A minibinder for the PpiC domain of Xylella fastidiosa SurA

The target is the PpiC domain of the chaperone SurA from Xylella fastidiosa.

Target sequence: ATEYHARHILVRITEKQKEAEAKAKIDTLRARIAGGADFQTVARESSEDANNSNQGGDLGWFPSDAFGADFGNHVKALADGNVSEPFRSAAGWHIVQRLG

Starting binder, 89 residues: SLRREVREYFEEALRRPGFKELPPEYVAVTILNRARIEARRRGDEREARYLRRLMRKVFRQEFKDLEEAKRFVLREIEEFERRRKGGSQ

Co-folded model of the target and the binder:
Amino acid sequence: ATEYHARHILVRITEKQKEAEAKAKIDTLRARIAGGADFQTVARESSEDANNSNQGGDLGWFPSDAFGADFGNHVKALADGNVSEPFRSAAGWHIVQRLG
Amino acid sequence: SLRREVREYFEEALRRPGFKELPPEYVAVTILNRARIEARRRGDEREARYLRRLMRKVFRQEFKDLEEAKRFVLREIEEFERRRKGGSQ
């Protein structure tokens, strides 16, 4: 079965952080990474996924459909080391870096 | 045991406020994947395949909170363990 290794950054949509605000935030984080900021450092500072933010956003190895087909497809589309454009899921806005 | 291992992972998550704010099915899938990685490290492919199937089932659920997800998952694992013991024929 197909598995990936990836790390991600999550920005949630909440009563205090609505859709447009969350999108602006994830776009800012993506731009910082594009400008040379270390993905893991940005994840530790800013990811709202408490499961893994302290570990640089690391999801470990996971089955391609573990977080839904759409999440898996975003990872599949990346070469190892590459970082996605922001994308939406039920959990909020993500950027993902494929590691394997 | 698998049930004890997974219960402990849920207990860790319930003690941390940040986990309660994430979708419960997402947290549960993360916990199950941790157990799946350990099963594969031990060479227990039957358990690893079971956990992969349970992850898919759990991801499709709509849990009220992490406590509900924990109860669902532990019940499923209890059934798996019962069948595994009774399936030695």
């Amino acid at each position: 079965a197909t598995e990936y290794h990836a790390r991600h950054i999550l920005v949630r949509i909440t009563e205090k952080q609505k859709e447009a605000e969350a999108k602006a935030k994830i776009d800012t984080l993506r731009a910082r990474i594009a400008g040379g900021a270390d993905f893991q450092t940005v994840a530790r500072e800013s990811s709202e996924d408490a499961n893994n933010s302290n570990q640089g956003g690391d999801l470990g190895w996971f089955p391609s459909d573990a977080f839904g087909a759409d999440f898996g497809n975003h990872v599949k589309a990346l070469a190892d080391g590459n970082v996605s454009e922001p994308f939406r899921s039920a959990a909020g806005w993500h950027i993902v870096q494929r590691l394997g | 045991s698998l049930r004890r291992e997974v219960r402990e992972y849920f207990e860790e998550a319930l003690r941390r406020p940040g986990f309660k704010e994430l979708p419960p099915e997402y947290v549960a899938v993360t916990i199950l994947n941790r157990a799946r990685i350990e099963a594969r490290r031990r060479g227990d492919e039957r358990e690893a395949r079971y956990l992969r199937r349970l992850m898919r089932k759990v991801f499709r659920q709509e849990f009220k909170d992490l406590e509900e997800a924990k109860r669902f998952v532990l019940r499923e694992i209890e059934e798996f363990e019962r069948r595994r013991k009774g399936g030695s024929q």

The site spans strands and loops of the target. It includes a largely nonpolar stretch from W61 to G68, the acidic E3 and D65, a polar loop around D49 and N51, and the basic R12. The binder meets it with its second and third helices and the loop preceding helix 2.

All structures and binding changes here are computed rather than measured, reflecting how a predictive model rates each interface. Each variant is made from, and compared with, the parent sequence, the best design so far, which is kept unless a replacement is stated.

Variant 1. L22Y+Y26N+F59M is predicted to weaken binding greatly. In the parent, binder L22 and Y26 rest against target D49, with Y26 also hydrogen-bonding to it, while Y26 and F59 both touch target F67. The variant cannot be placed reliably. Losing aromatic packing is a plausible cause, but the mutations cannot be judged separately.

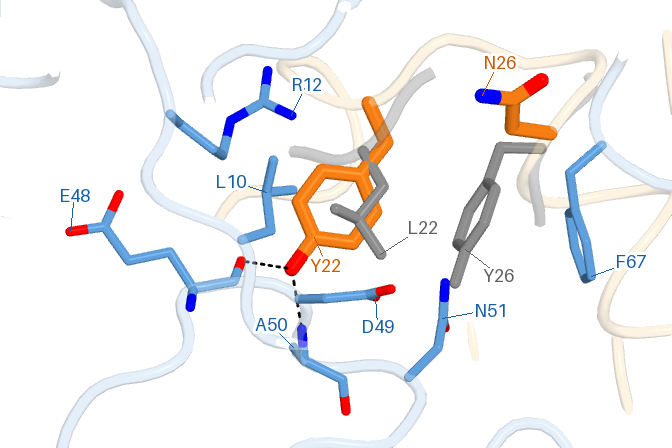
L22Y and Y26N near target D49 and F67, with old side chains gray, new ones orange and target residues blue. The close-ups each come from a single predicted structure, whose polar contacts are dashed; some don't hold up in repeat predictions, and the text doesn't count them.

Variant 2. V29S+I37N, in helix 2, leaves predicted affinity about the same. Binder position 29 trades packing against target A66 and F67 for a hydrogen bond to the A66 backbone. Binder N37 bonds to the backbone of target W61, a residue the isoleucine only grazes. The new bonds may just repay the cost of removing polar groups from water.

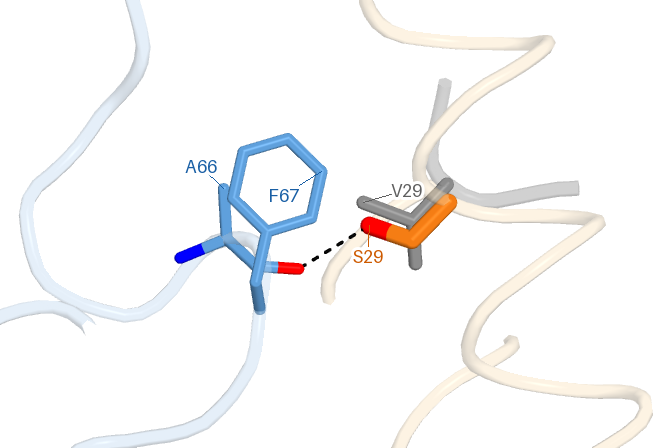
V29S beside target A66 and F67.

Variant 3. With F59W, in helix 3, predicted binding is essentially unchanged. Tryptophan covers target F67 and G68 as phenylalanine does, suggesting that this patch accepts a larger ring without rewarding it.

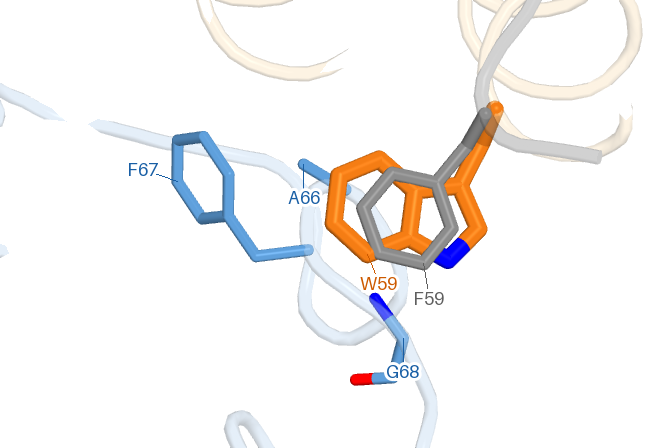
F59W beside target A66, F67 and G68.

Variant 4. R52A has little effect on predicted affinity. This helix 3 mutation removes a salt bridge to target D65 and most of the contact with P63. Binder R56 also pairs with D65, which may make the loss tolerable.

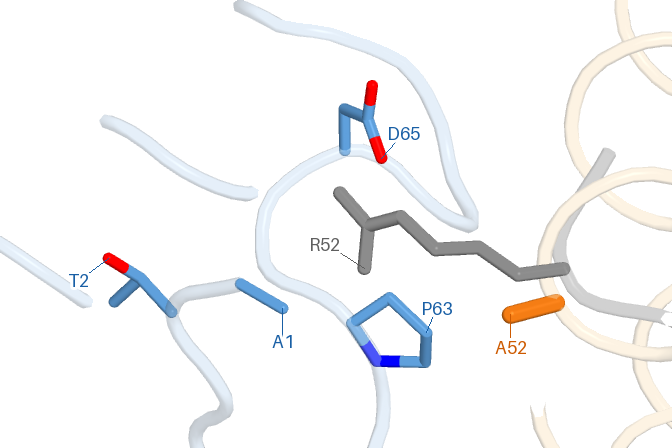
R52A near target P63 and D65.

Variant 5. P23I is predicted to impair binding. The loop proline touches target A91, and isoleucine reaches A90 as well, but binder Y26 loses contact with target F67, and binder M55 with target P63. Proline's rigidity may help position the helix that follows.

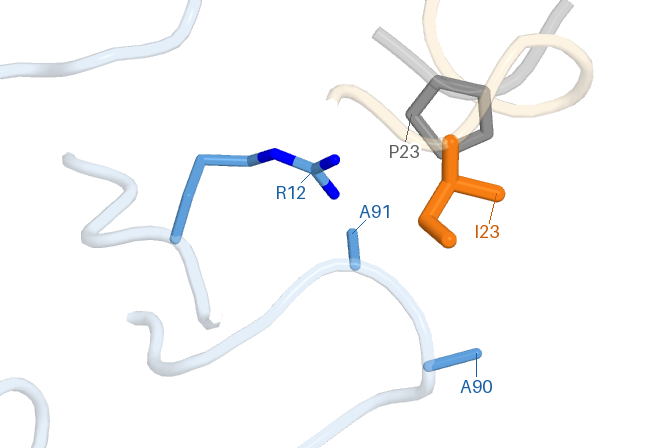
P23I near target R12, A90 and A91.

Variant 6. For F59L+R71E, predicted affinity is lower. Leucine keeps the contact with target F67 but no longer reaches G68. Binder position 71, in helix 4, has no lasting contact in either form, so the lost ring is the likelier cause, although the charge reversal may act indirectly.

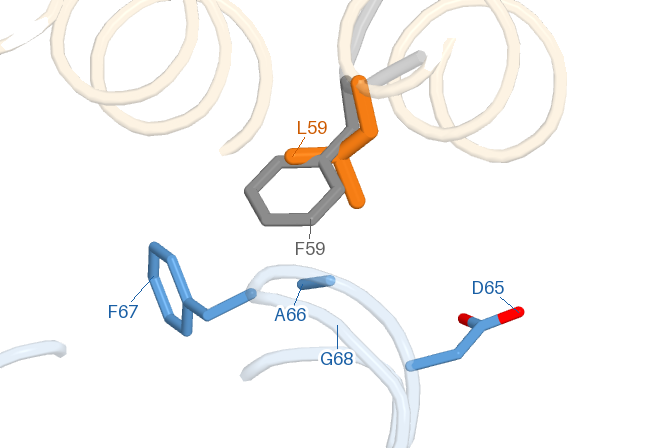
F59L beside target F67 and G68.

Variant 7. V27I+T30N+R36L is predicted to diminish binding sharply. In the parent's helix 2, V27 grazes target N51, T30 lies against it, and R36 pairs with target E3 while touching P63. No dependable arrangement emerges for the variant, so its contacts cannot show which mutation is responsible.

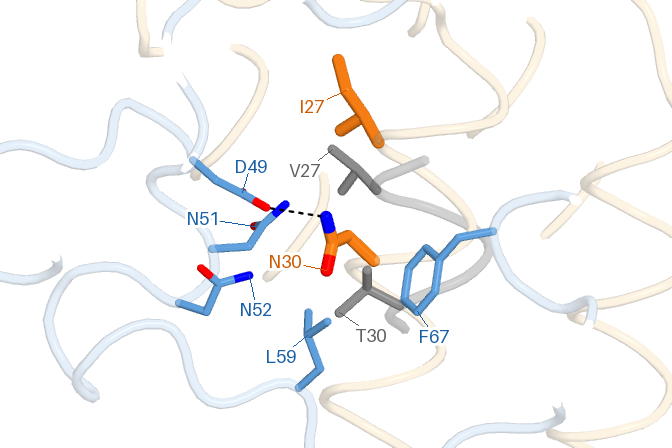
T30N and V27I near target D49, N51 and F67.

Variant 8. V29S+F59I is predicted to strengthen binding slightly. Binder S29 hydrogen-bonds to the backbone of target A66 while still touching F67, and binder I59 covers A66 and F67 instead of F67 and G68. A small hydroxyl side chain seems suited to the exposed backbone here, though neither mutation is isolated. This becomes the parent sequence.

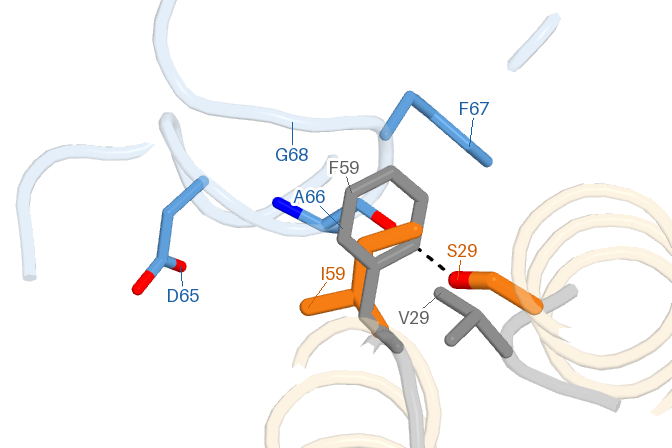
F59I and V29S beside target A66, F67 and G68.

Variant 9. F19E+R36L+I59F is predicted to improve binding. In the binder loop, E19 replaces packing against target R12 with a salt bridge, and the restored F59 spans target A66, F67 and G68. Binder L36 gives up arginine's links to target E3 and the W61 backbone, but binder R40 now bonds to that backbone, perhaps compensating. The gain belongs to the set, which is carried forward as the parent sequence.

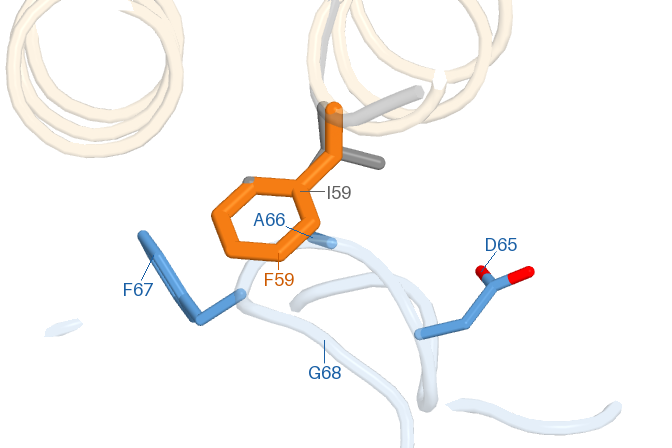
I59F beside target A66, F67 and G68.

Variant 10. With S29M, predicted binding is much weaker. Methionine touches target A66 and F67 but cannot make serine's hydrogen bond to the backbone, and the salt bridge from binder E19 to target R12 also disappears. Since valine is tolerated here in the starting design, excess length probably matters more than the missing hydroxyl.

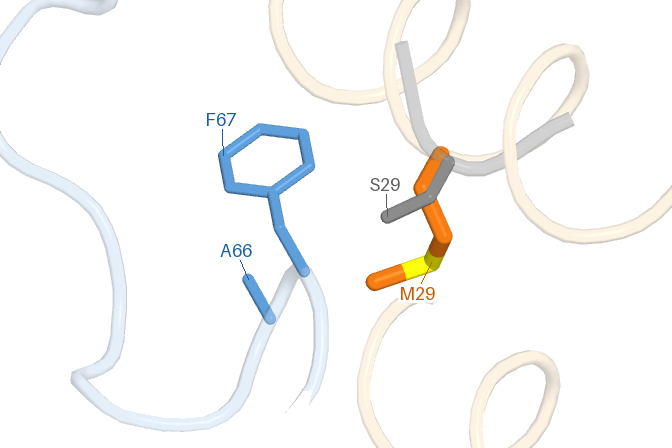
S29M beside target A66 and F67.

Variant 11. T30Y lowers predicted affinity. Tyrosine keeps the contact with target F67 and reaches H8, but forfeits threonine's hydrogen bond to N51. Binder Y26, a helical turn away, loses target L10 and H94, suggesting that the two rings compete for space.

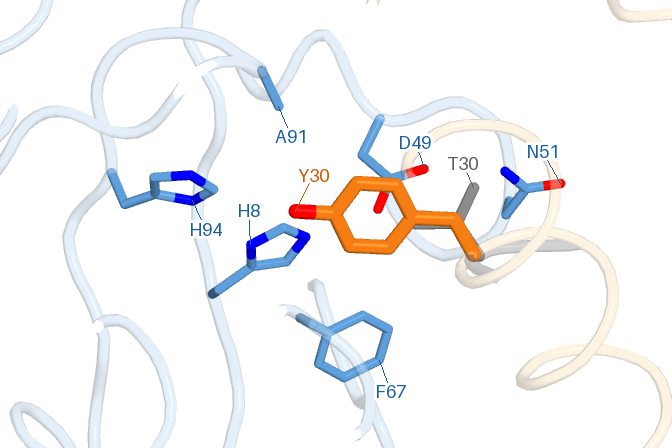
T30Y among target H8, N51, F67 and H94.

Variant 12. S29D+R40W is predicted to impair binding severely. In the parent, binder S29 bonds to the target A66 backbone, and binder R40 to target E3 and the W61 backbone. The variant's placement is too uncertain to interpret. Aspartate is probably a poor partner for a backbone carbonyl, and tryptophan cannot form a salt bridge, so either could contribute.

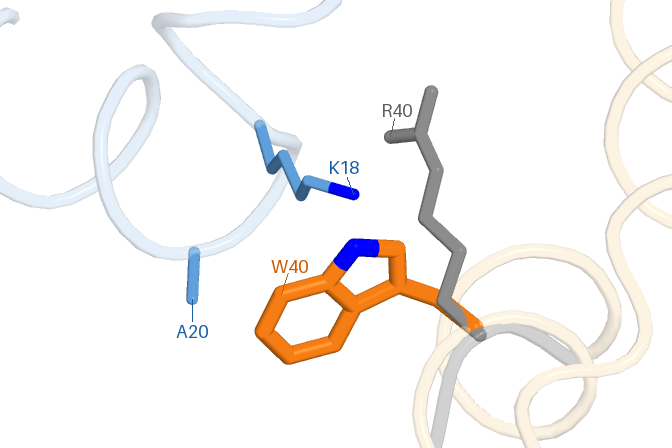
R40W, with the parent superimposed on the variant, near target K18 and A20.

Variant 13. For E21H+R56H, predicted affinity is far lower. Binder H21 still touches target T14 and avoids the like charge of E15, but loses a hydrogen bond to that residue's backbone. Binder H56 offers target D65 a hydrogen bond in place of a salt bridge and no longer reaches P63. The lost charge pair may matter, though its effect is not isolated.

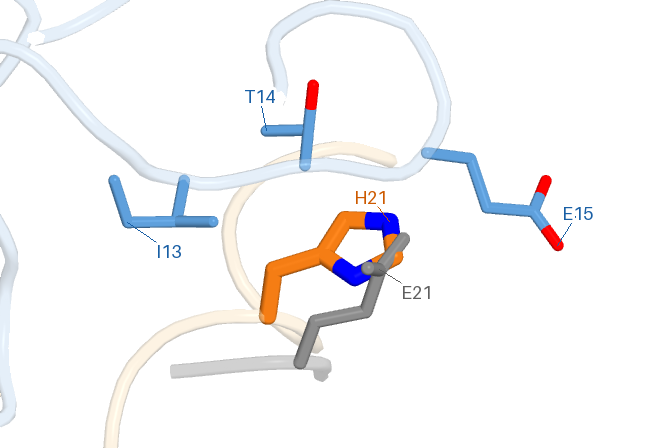
E21H near target T14 and E15.

Variant 14. Y26V+I31F is predicted to weaken binding markedly. The parent's Y26 nestles among target L10, A91 and H94, whereas valine touches F67 and the binder sits differently on the target. Binder F31 leans on target N51, which isoleucine scarcely reaches. Valine is probably too short to fill the tyrosine's place, although the added ring could also drive the shift.

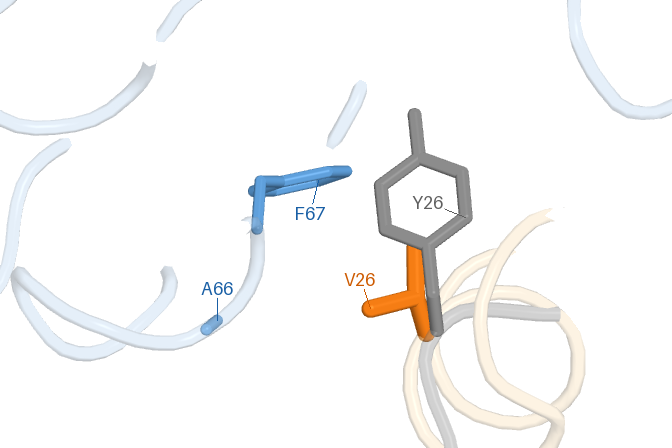
Y26V, with the parent superimposed on the variant, near target A66 and F67.

Variant 15. E19D+R40Y is predicted to diminish binding. Binder D19 preserves the salt bridge to target R12, while binder Y40 only brushes target E3 and W61, losing arginine's salt bridge and hydrogen bond. This points to position 40 as the likelier cause.

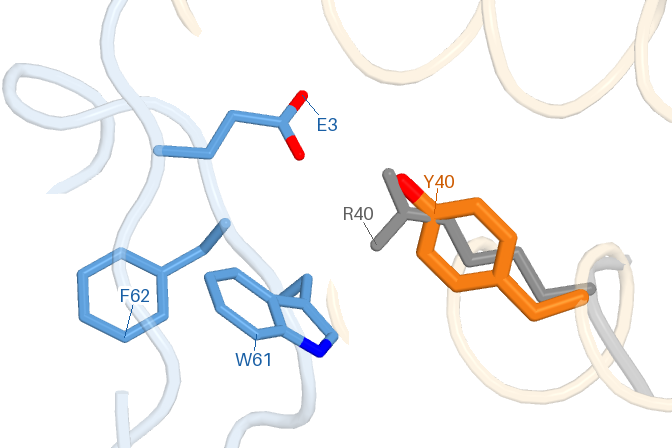
R40Y near target E3, W61 and F62.

Variant 16. N33S is predicted to boost binding slightly. Serine keeps the hydrogen bond to the target L59 backbone and drops the contact with F67. Binder Y26 gains a hydrogen bond to target H8 and packing against D49, although binder E19 loses its salt bridge. The shorter side chain may let helix 2 settle more favorably. This becomes the parent sequence.

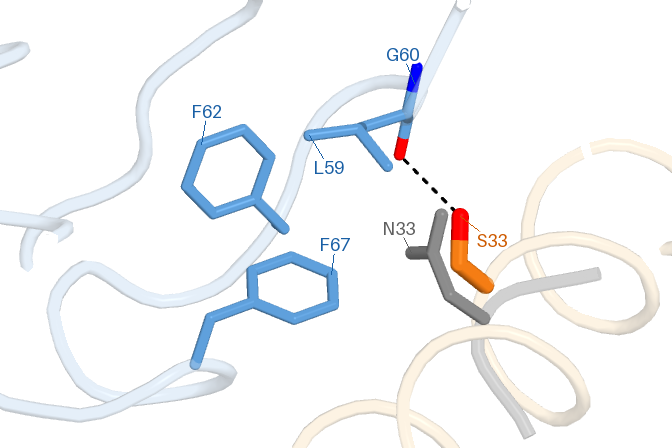
N33S near target L59, G60 and F67.

Variant 17. With R16Y+G18Y+Y26N, predicted binding is far weaker. The parent's R16 bonds to target N51, its G18 backbone to target R12, and its Y26 to target H8 and D49, with the ring enclosed by L10, F67, A91 and H94. No trustworthy complex is obtained for the variant. Asparagine is unlikely to replace so much contact, but the loop mutations may also contribute.

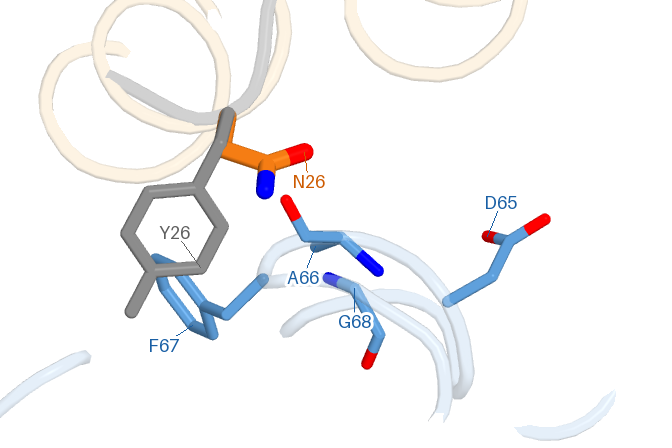
Y26N, with the parent superimposed on the variant, near target A66 and F67.

Variant 18. S33V+R56K reduces predicted affinity substantially. Valine lies against target L59 and F67 without serine's hydrogen bond, and lysine touches target D65 without arginine's salt bridge. Binder Y26 also loses target L10. Either mutation may be responsible, as each replaces a specific polar interaction with simple contact.

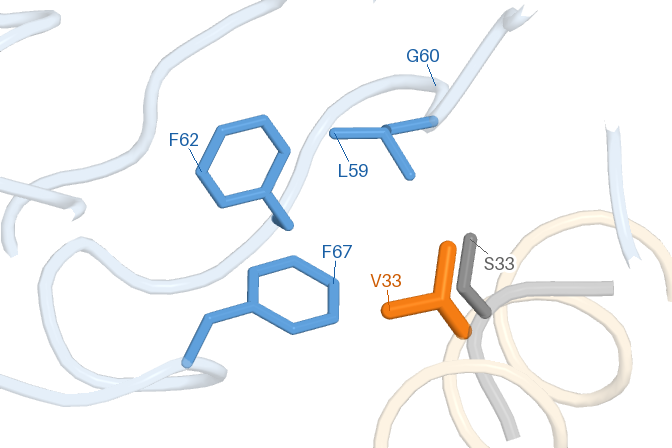
S33V near target L59 and F67.

The best design is variant 16, which differs from the start by F19E+V29S+N33S+R36L. Its interface is modelled with confidence, and its predicted binding is far stronger than that of the starting binder.

Final sequence: SLRREVREYFEEALRRPGEKELPPEYVASTILSRALIEARRRGDEREARYLRRLMRKVFRQEFKDLEEAKRFVLREIEEFERRRKGGSQ

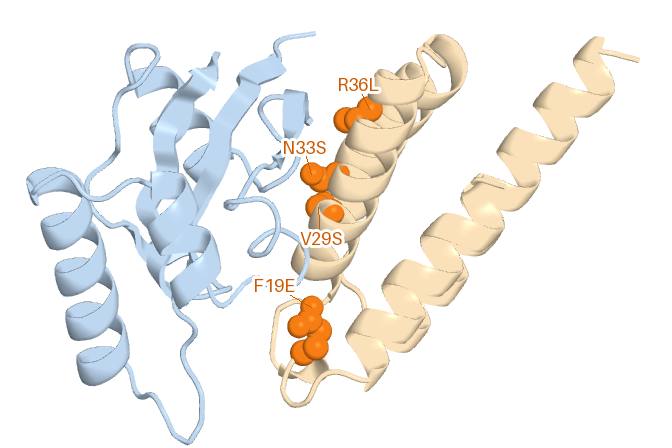
The final complex, with the target pale blue, the binder pale orange and side chains that differ from the start as orange spheres.

The predictions favor aromatic residues at binder positions 26 and 59. Tyrosine at 26 packs among target L10, F67, A91 and H94 and hydrogen-bonds to H8 and D49. Every variant lacking it fares much worse, though each carries other mutations. At 59, phenylalanine covers target A66 to G68, and tryptophan does about as well in the starting design.

Along helix 2, the predictions favor small hydroxyl side chains: S29 for the target A66 backbone, T30 for target N51 and S33 for the target L59 backbone. Proline is preferred to isoleucine at binder position 23. Arginines at 40 and 56, paired with target E3 and D65, appear worth keeping on the evidence of combined mutations, whereas binder R52 is dispensable in the starting design. The changes to avoid are bulky side chains at 29 and 30 and, less certainly, replacement of Y26, R40 or R56.